A nanobody against acylphosphatase

The starting design is a 122-residue nanobody that lies across several surface loops of acylphosphatase and the beginning of a helix.

Target sequence: MQLELKRDGKKMVQVKVRIYGSVQGVFFRHSARKEAERLGLTGWVRNSDDGSVEAIAEGSKDKLEEFVAWCKKGPTAAEVEKVQVEWNEADENLERFEIV

Starting nanobody: QVQLQESGGGLVQAGGSLRLSCAASGNFIIILNMGWYRQAPGKERELVAGITRRGTPIYADSVKGRFTISRDNAKNTVYLQMNSLKPEDTAVYYCAVDATNPGNPGRAFDYWGQGTQVTVSS

Predicted structure:
């Protein structure tokens, strides 16, 4: 039995995403923070050494599904080719959504 | 690595204009995004305007129609034209870029200026 973690009366979950394409140098990280804040999510986003953008977000599953859908499009200047998605238990170590 | 030199801040009356400039120099392969963030006392730093290497701008909702961002890639310089300034625009404005460098050419890293004060009086 896993301990169920809640915020706003809903079960909290975590998603990890890895976003491939023309995604660095297009304000992806900043736009992701704006979207996550709009959705009430905590987590972080970063550029990775292989040119991808990686993010972890925590919150309710329905809001995280919206966040993942947004990542598949990205900001206007981005050309997203692939998004890898992994769902996990929430850690509760994440207090805001940060660019790291 | 990358050094950023801001200029153009100062004191201006509401309704006035200022033009910020920021030149990037140093050891980099390419400057990608350039932009301006601001931070007022007791508030989080926020993106005001950004511009991609290809010239695609983005703006915070609070400044759309009043501020215009541009860049000169030959000079590695970004500009922010701030018109119709309001007291709520008062903040320290920071130039920021992301850039790739020889030590890690696959990844863009963020670099920040020291900031320039903009004060808009009523």
């Amino acid at each position: 039995m896993q301990l169920e973690l809640k915020r706003d009366g809903k079960k909290m979950v975590q998603v990890k995403v890895r976003i491939y394409g023309s995604v660095q140098g297009v304000f992806f990280r900043h736009s992701a923070r704006k979207e996550a804040e709009r959705l009430g999510l905590t987590g972080w986003v970063r550029n990775s050494d292989d040119g991808s953008v990686e993010a972890i977000a925590e919150g309710s599953k329905d809001k995280l599904e919206e966040f993942v859908a947004w990542c598949k499009k990205g900001p206007t200047a981005a050309e997203v080719e692939k998004v890898q998605v992994e769902w996990n238990e929430a850690d509760e170590n994440l207090e805001r959504f940060e660019i790291v | 690595q990358v050094q950023l030199q801001e200029s153009g801040g100062g004191l201006v009356q509401a309704g006035g204009s200022l033009r910020l400039s920021c030149a990037a120099s140093g050891n980099f392969i390419i400057i990608l995004n350039m932009g301006w963030y601001r931070q007022a006392p007791g508030k989080e730093r926020e993106l005001v305007a950004g511009i991609t290497r290809r010239g695609t701008p983005i703006y915070a909702d609070s400044v759309k129609g009043r501020f215009t961002i541009s860049r000169d890639n030959a000079k590695n310089t970004v500009y922010l034209q701030m018109n119709s300034l309001k007291p709520e625009d008062t903040a320290v404005y920071y130039c920021a870029v992301d850039a790739t460098n020889p030590g890690n050419p696959g990844r863009a890293f963020d670099y920040w200026g020291q900031g320039t004060q903009v004060t808009v009086s009523s």

Numbering runs sequentially along each chain and follows no antibody scheme. All structures and changes in binding described here come from computation, and none has been confirmed by measurement.

The nanobody's CDR1 residues L32 and N33 rest on target G25, while N33 and the CDR2 residues T52 and I58 gather around target F27. T52 also touches target V26. In the framework, L47 lies against target H30 and E44 pairs with target R33.

CDR3 makes the polar side of the interface. Its D98 and D110 form salt bridges with target R29, and its R107 lies along target N47, S48 and D49. Nanobody N104 hydrogen-bonds to target D49, G106 to the backbone of target G51, and the A108 backbone to target Q24 and N47. Each round edits the nanobody and compares the result with the current lead.

Round 1. G50F with D110S is predicted to weaken binding greatly. The variant has no reliable placement on the target. G50, in CDR2, only grazes target F27 and may have no room for a ring, while serine at 110 removes a charge that pairs with target R29. Either could be responsible, and the starting design stays.

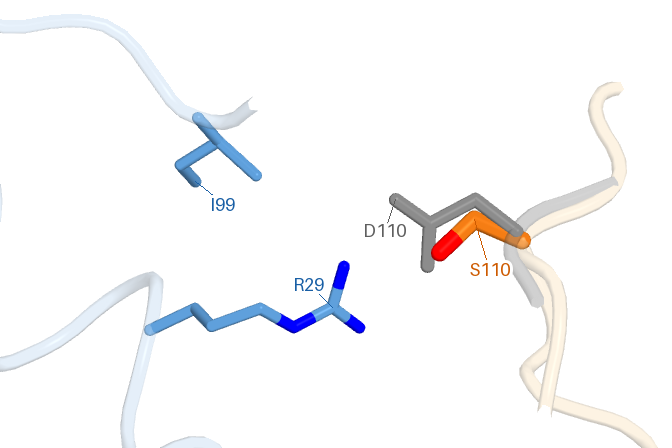
D110S near target R29 and I99, with the variant laid onto the earlier design's pose, the old side chain in gray, the new one in orange and target residues in blue. The close-ups each come from a single predicted structure, whose polar contacts are dashed; only those that persist from model to model count as bonds in the text.

Round 2. P57T is predicted to strengthen binding and becomes the current lead. Neither proline nor threonine at this CDR2 position makes a lasting contact, but the neighboring T56 now packs against target A77. Removing the proline's backbone constraint may let the loop settle closer to the target.

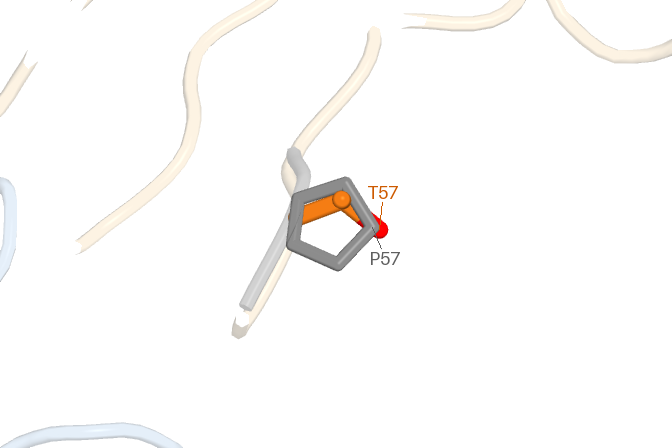
P57T, with no target residue close enough to be drawn.

Round 3. G106N scores above the current lead and is carried forward with T57. The CDR3 residue keeps the same backbone hydrogen bond to target G51, so the contacts do not explain the gain. Asparagine can adopt some of the backbone angles typical of glycine while being less flexible, which might steady the loop.

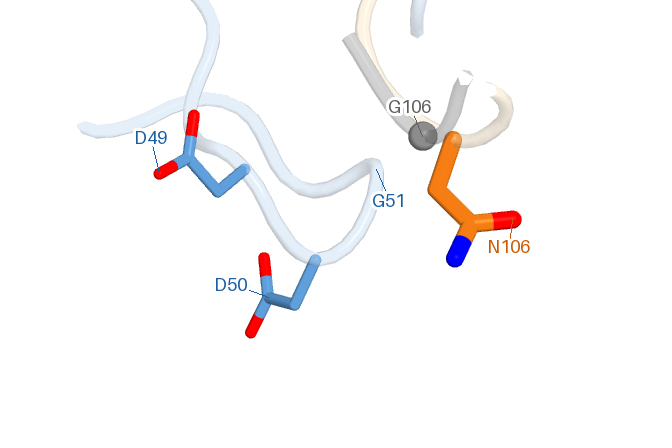
G106N beside target D49, D50 and G51.

Round 4. D98G with R107S ranks far worse and is dropped. Glycine gives up the salt bridge to target R29. Serine at 107 still touches target D49 and hydrogen-bonds to the backbone of target S48, but it loses arginine's salt bridge to D49, backbone bond to N47 and packing along N47 and S48. Framework E44 also loses a salt bridge, which in the current lead is with target R96. Reduced charge pairing is a plausible cause, though the edits cannot be judged separately.

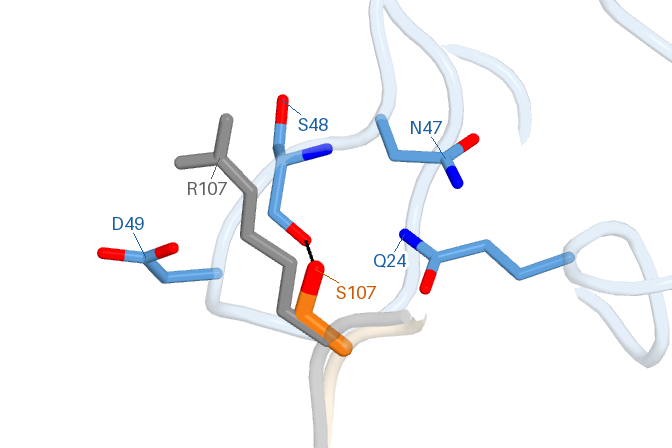
R107S with target Q24, N47, S48 and D49.

Round 5. N33I is disfavored by the calculation, and the asparagine stays. Isoleucine still packs against target G25 and F27, while nanobody T52 loses its contact with target V26. A branched side chain may fit this spot less comfortably, so a nearby aromatic ring does not guarantee a gain from added hydrophobicity.

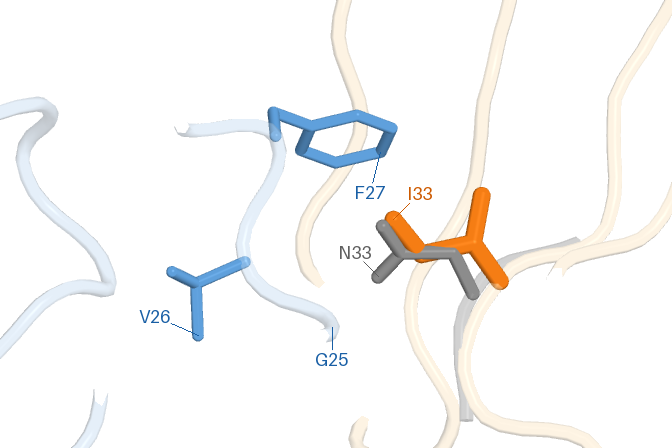
N33I against target G25, V26 and F27.

Round 6. N33V with I58S is predicted to impair binding severely and is set aside. No convincing complex emerges. Both original residues pack against target F27, and the edits put another branched residue at 33 while shortening the nonpolar side chain at 58. Together they probably disturb the ring's surroundings.

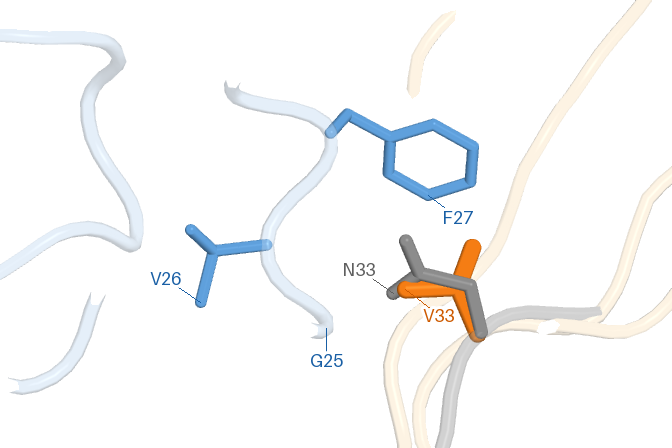
N33V near target G25, V26 and F27, with the variant laid onto the earlier design's pose.

Round 7. G103Y with N106G scores far below the current lead, which is retained. The binding mode becomes uncertain. Restoring glycine at 106 makes this the round 2 design plus Y103, and since that design docks, suspicion falls on the tyrosine. G103 has no persistent target contact, but its flexibility or small size may help CDR3 turn.

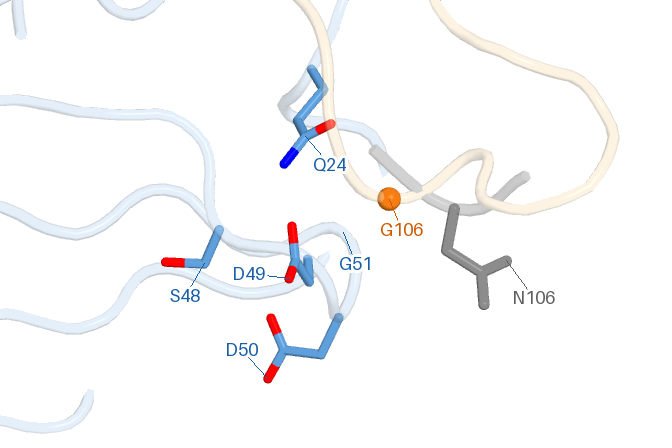
N106G with target Q24, S48, D49, D50 and G51.

Round 8. A108Y is strongly disfavored by the calculation and is not kept. The nanobody no longer finds a well-defined position. Alanine 108 hydrogen-bonds to target Q24 and N47 through its backbone, which requires a close approach, and a tyrosine ring probably cannot be accommodated at that distance.

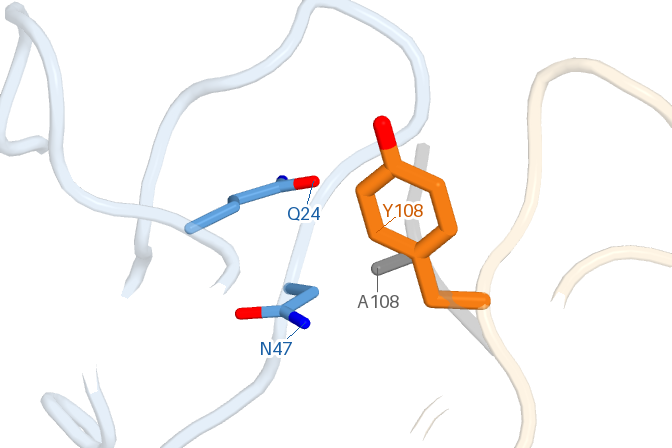
A108Y near target Q24 and N47.

Round 9. N104Y with A108Q ranks far worse, leaving the current lead in place. The model cannot dock this variant with confidence. The edits replace the asparagine that hydrogen-bonds to target D49 and again enlarge residue 108. Crowding at 108 would agree with round 8, but Y104 may contribute too.

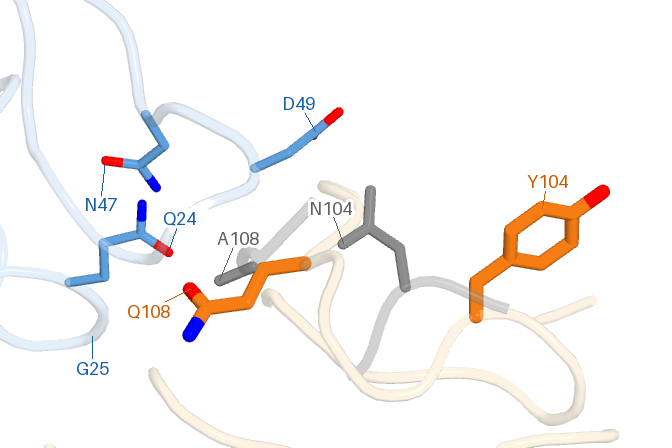
A108Q and N104Y with target Q24, G25, N47 and D49.

Round 10. T56I with D98E is predicted to strengthen binding greatly and becomes the current lead, keeping T57 and N106. Glutamate, one methylene longer than aspartate, preserves the salt bridge to target R29. It also packs on target G25 and hydrogen-bonds to the G25 backbone and to target N47. Isoleucine 56 keeps the contact with target A77, offering its methyl group a fully nonpolar partner. Elsewhere, nanobody R54 gains a salt bridge to target E79, and T52 lets go of target V26. The glutamate's reach is an attractive explanation, but neither edit is tested alone.

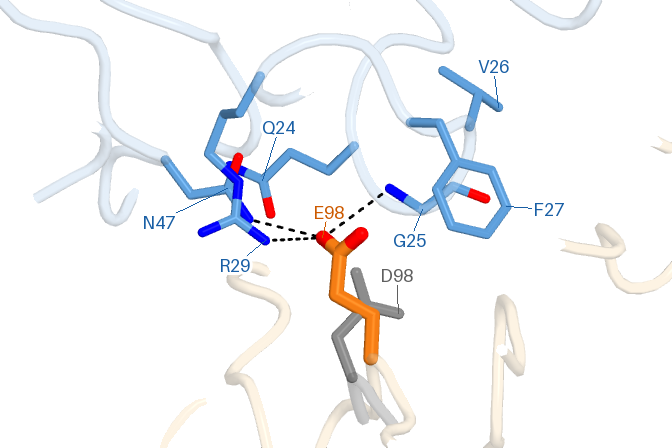
D98E among target Q24, G25, V26, F27, R29 and N47.

Round 11. I58W is predicted to weaken binding, so isoleucine is kept. The tryptophan lies against target H30 and K34 on the helix and no longer packs on target F27. The new surface apparently does not make up for leaving the phenylalanine.

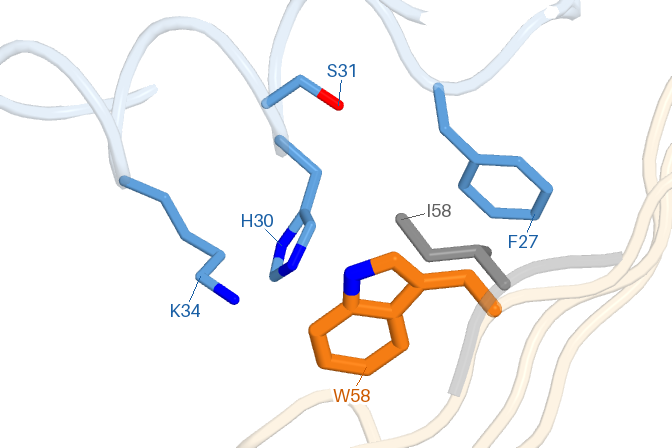
I58W with target F27, H30, S31 and K34.

Round 12. A108Y, now in the background containing I56 and E98, scores far below the current lead and is discarded. As in round 8, there is no dependable pose. The added contacts do not rescue it, which supports the idea that space is limited where residue 108 meets target Q24 and N47.

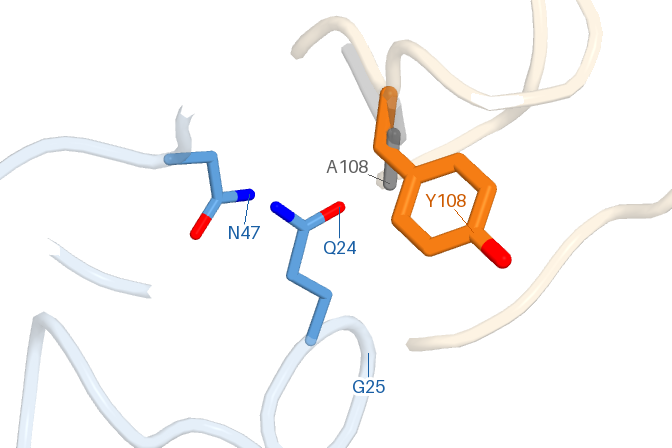
A108Y near target Q24, G25 and N47.

Round 13. L32T ranks worse and is not adopted. Leucine packs on target G25, whereas the shorter threonine hardly reaches it. The nanobody also loses the R54 salt bridge to target E79, the E98 packing on G25 and the N106 backbone bond to target G51. Losses in both CDR2 and CDR3 suggest that this CDR1 leucine helps set the seating of the whole nanobody.

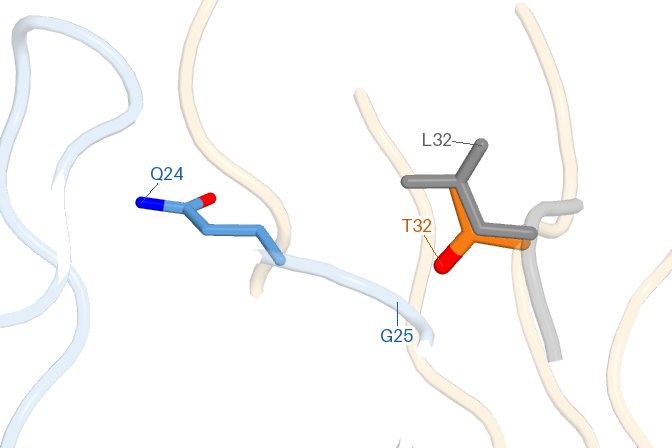
L32T beside target Q24 and G25.

Round 14. N106D with D110S is predicted to impair binding greatly, and the current lead stands. Aspartate 106 loses the backbone bond to target G51 and only brushes target Q24, D49, D50 and G51. Serine 110 scarcely touches target R29, and nanobody R107 loses its bond to the target N47 backbone. Repulsion from target D49 and D50 and the missing R29 salt bridge are both reasonable causes, and they cannot be separated here.

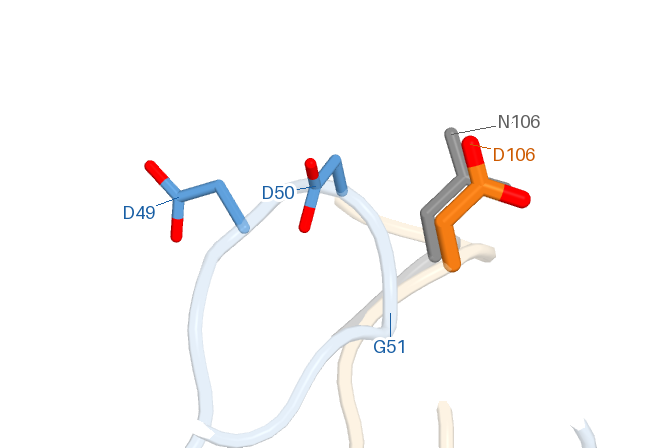
N106D near target D49, D50 and G51.

Round 15. E98L with N106A is heavily disfavored by the calculation and is dropped. No trustworthy pose remains. Leucine can neither pair with target R29 nor make glutamate's side-chain hydrogen bonds to target G25 and N47. Alanine could in principle keep the backbone bond to target G51, though it may alter the turn, so the blame cannot be assigned to one edit.

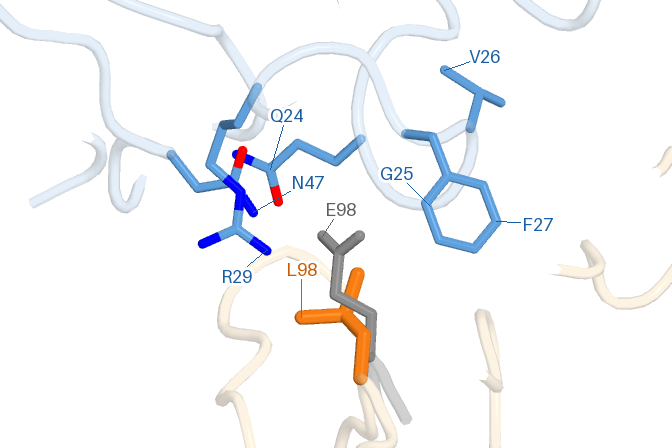
E98L with target Q24, G25, V26, F27, R29 and N47.

Round 16. I51W scores below the current lead and is not carried forward. Both side chains at this CDR2 position make only marginal contact with target F27. Nanobody N33 gains a hydrogen bond to the target G25 backbone, and framework Y37 packs on and hydrogen-bonds to target H30 as L47 loses it. These exchanges do not clearly explain the decline; the bulky ring may strain the nanobody's own packing.

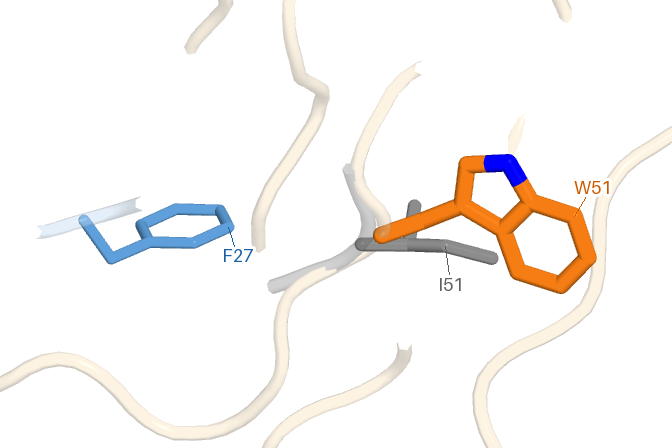
I51W near target F27.

Round 17. G50W with A108H ranks far worse, and the current lead is unchanged. The complex cannot be modelled with confidence. Rings replace a glycine at the edge of target F27 and the alanine next to target Q24 and N47. Crowding would fit the earlier results at both positions, although G50 is never edited alone.

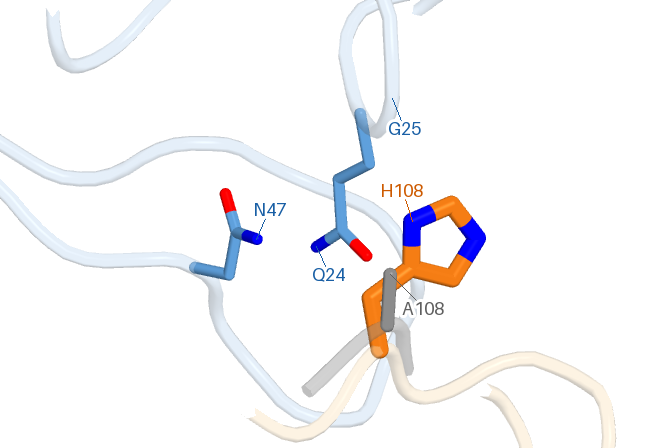
A108H near target Q24, G25 and N47.

The best design overall is the one from round 10, carrying T56I, P57T, D98E and G106N. It is predicted to bind far better than the starting design, and its interface is modelled with confidence.

Final nanobody: QVQLQESGGGLVQAGGSLRLSCAASGNFIIILNMGWYRQAPGKERELVAGITRRGITIYADSVKGRFTISRDNAKNTVYLQMNSLKPEDTAVYYCAVEATNPGNPNRAFDYWGQGTQVTVSS

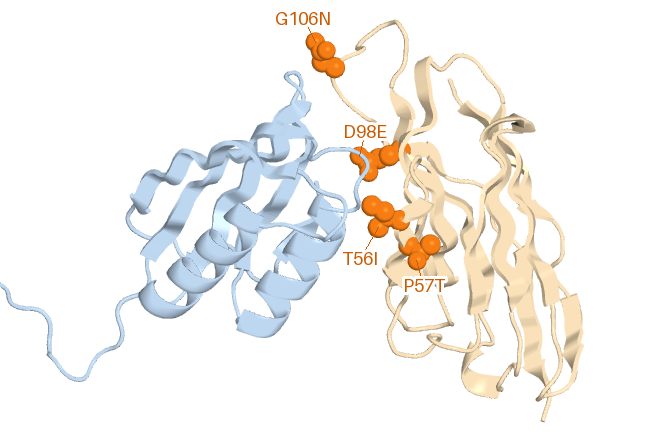
The whole final complex, with the target in pale blue, the nanobody in pale orange and the side chains that differ from the start as orange spheres.

For this target, the predictions favor close packing around G25 and F27 by side chains of moderate size. On the nanobody, that means leucine at 32, asparagine at 33 and isoleucine at 58, supported by L47 and T52. Nearby, the best design has isoleucine at 56 against target A77, and threonine is preferred to proline at 57.

The predictions also favor matched charges. Nanobody E98 and D110 meet target R29, with the glutamate long enough to reach target G25 and N47 as well. R107 pairs with target D49, R54 with target E79, and E44 with target R96. Neutral asparagines at 104 and 106 suit the target's acidic D49–G51 loop.

The calculation favors keeping nanobody A108 small, and probably G50 and G103 too. It disfavors tryptophan at 51 or 58, isoleucine at 33 and threonine at 32. Removing the charges at 98, 107 or 110, or putting an acid at 106, also looks best avoided, though that evidence comes only from paired edits.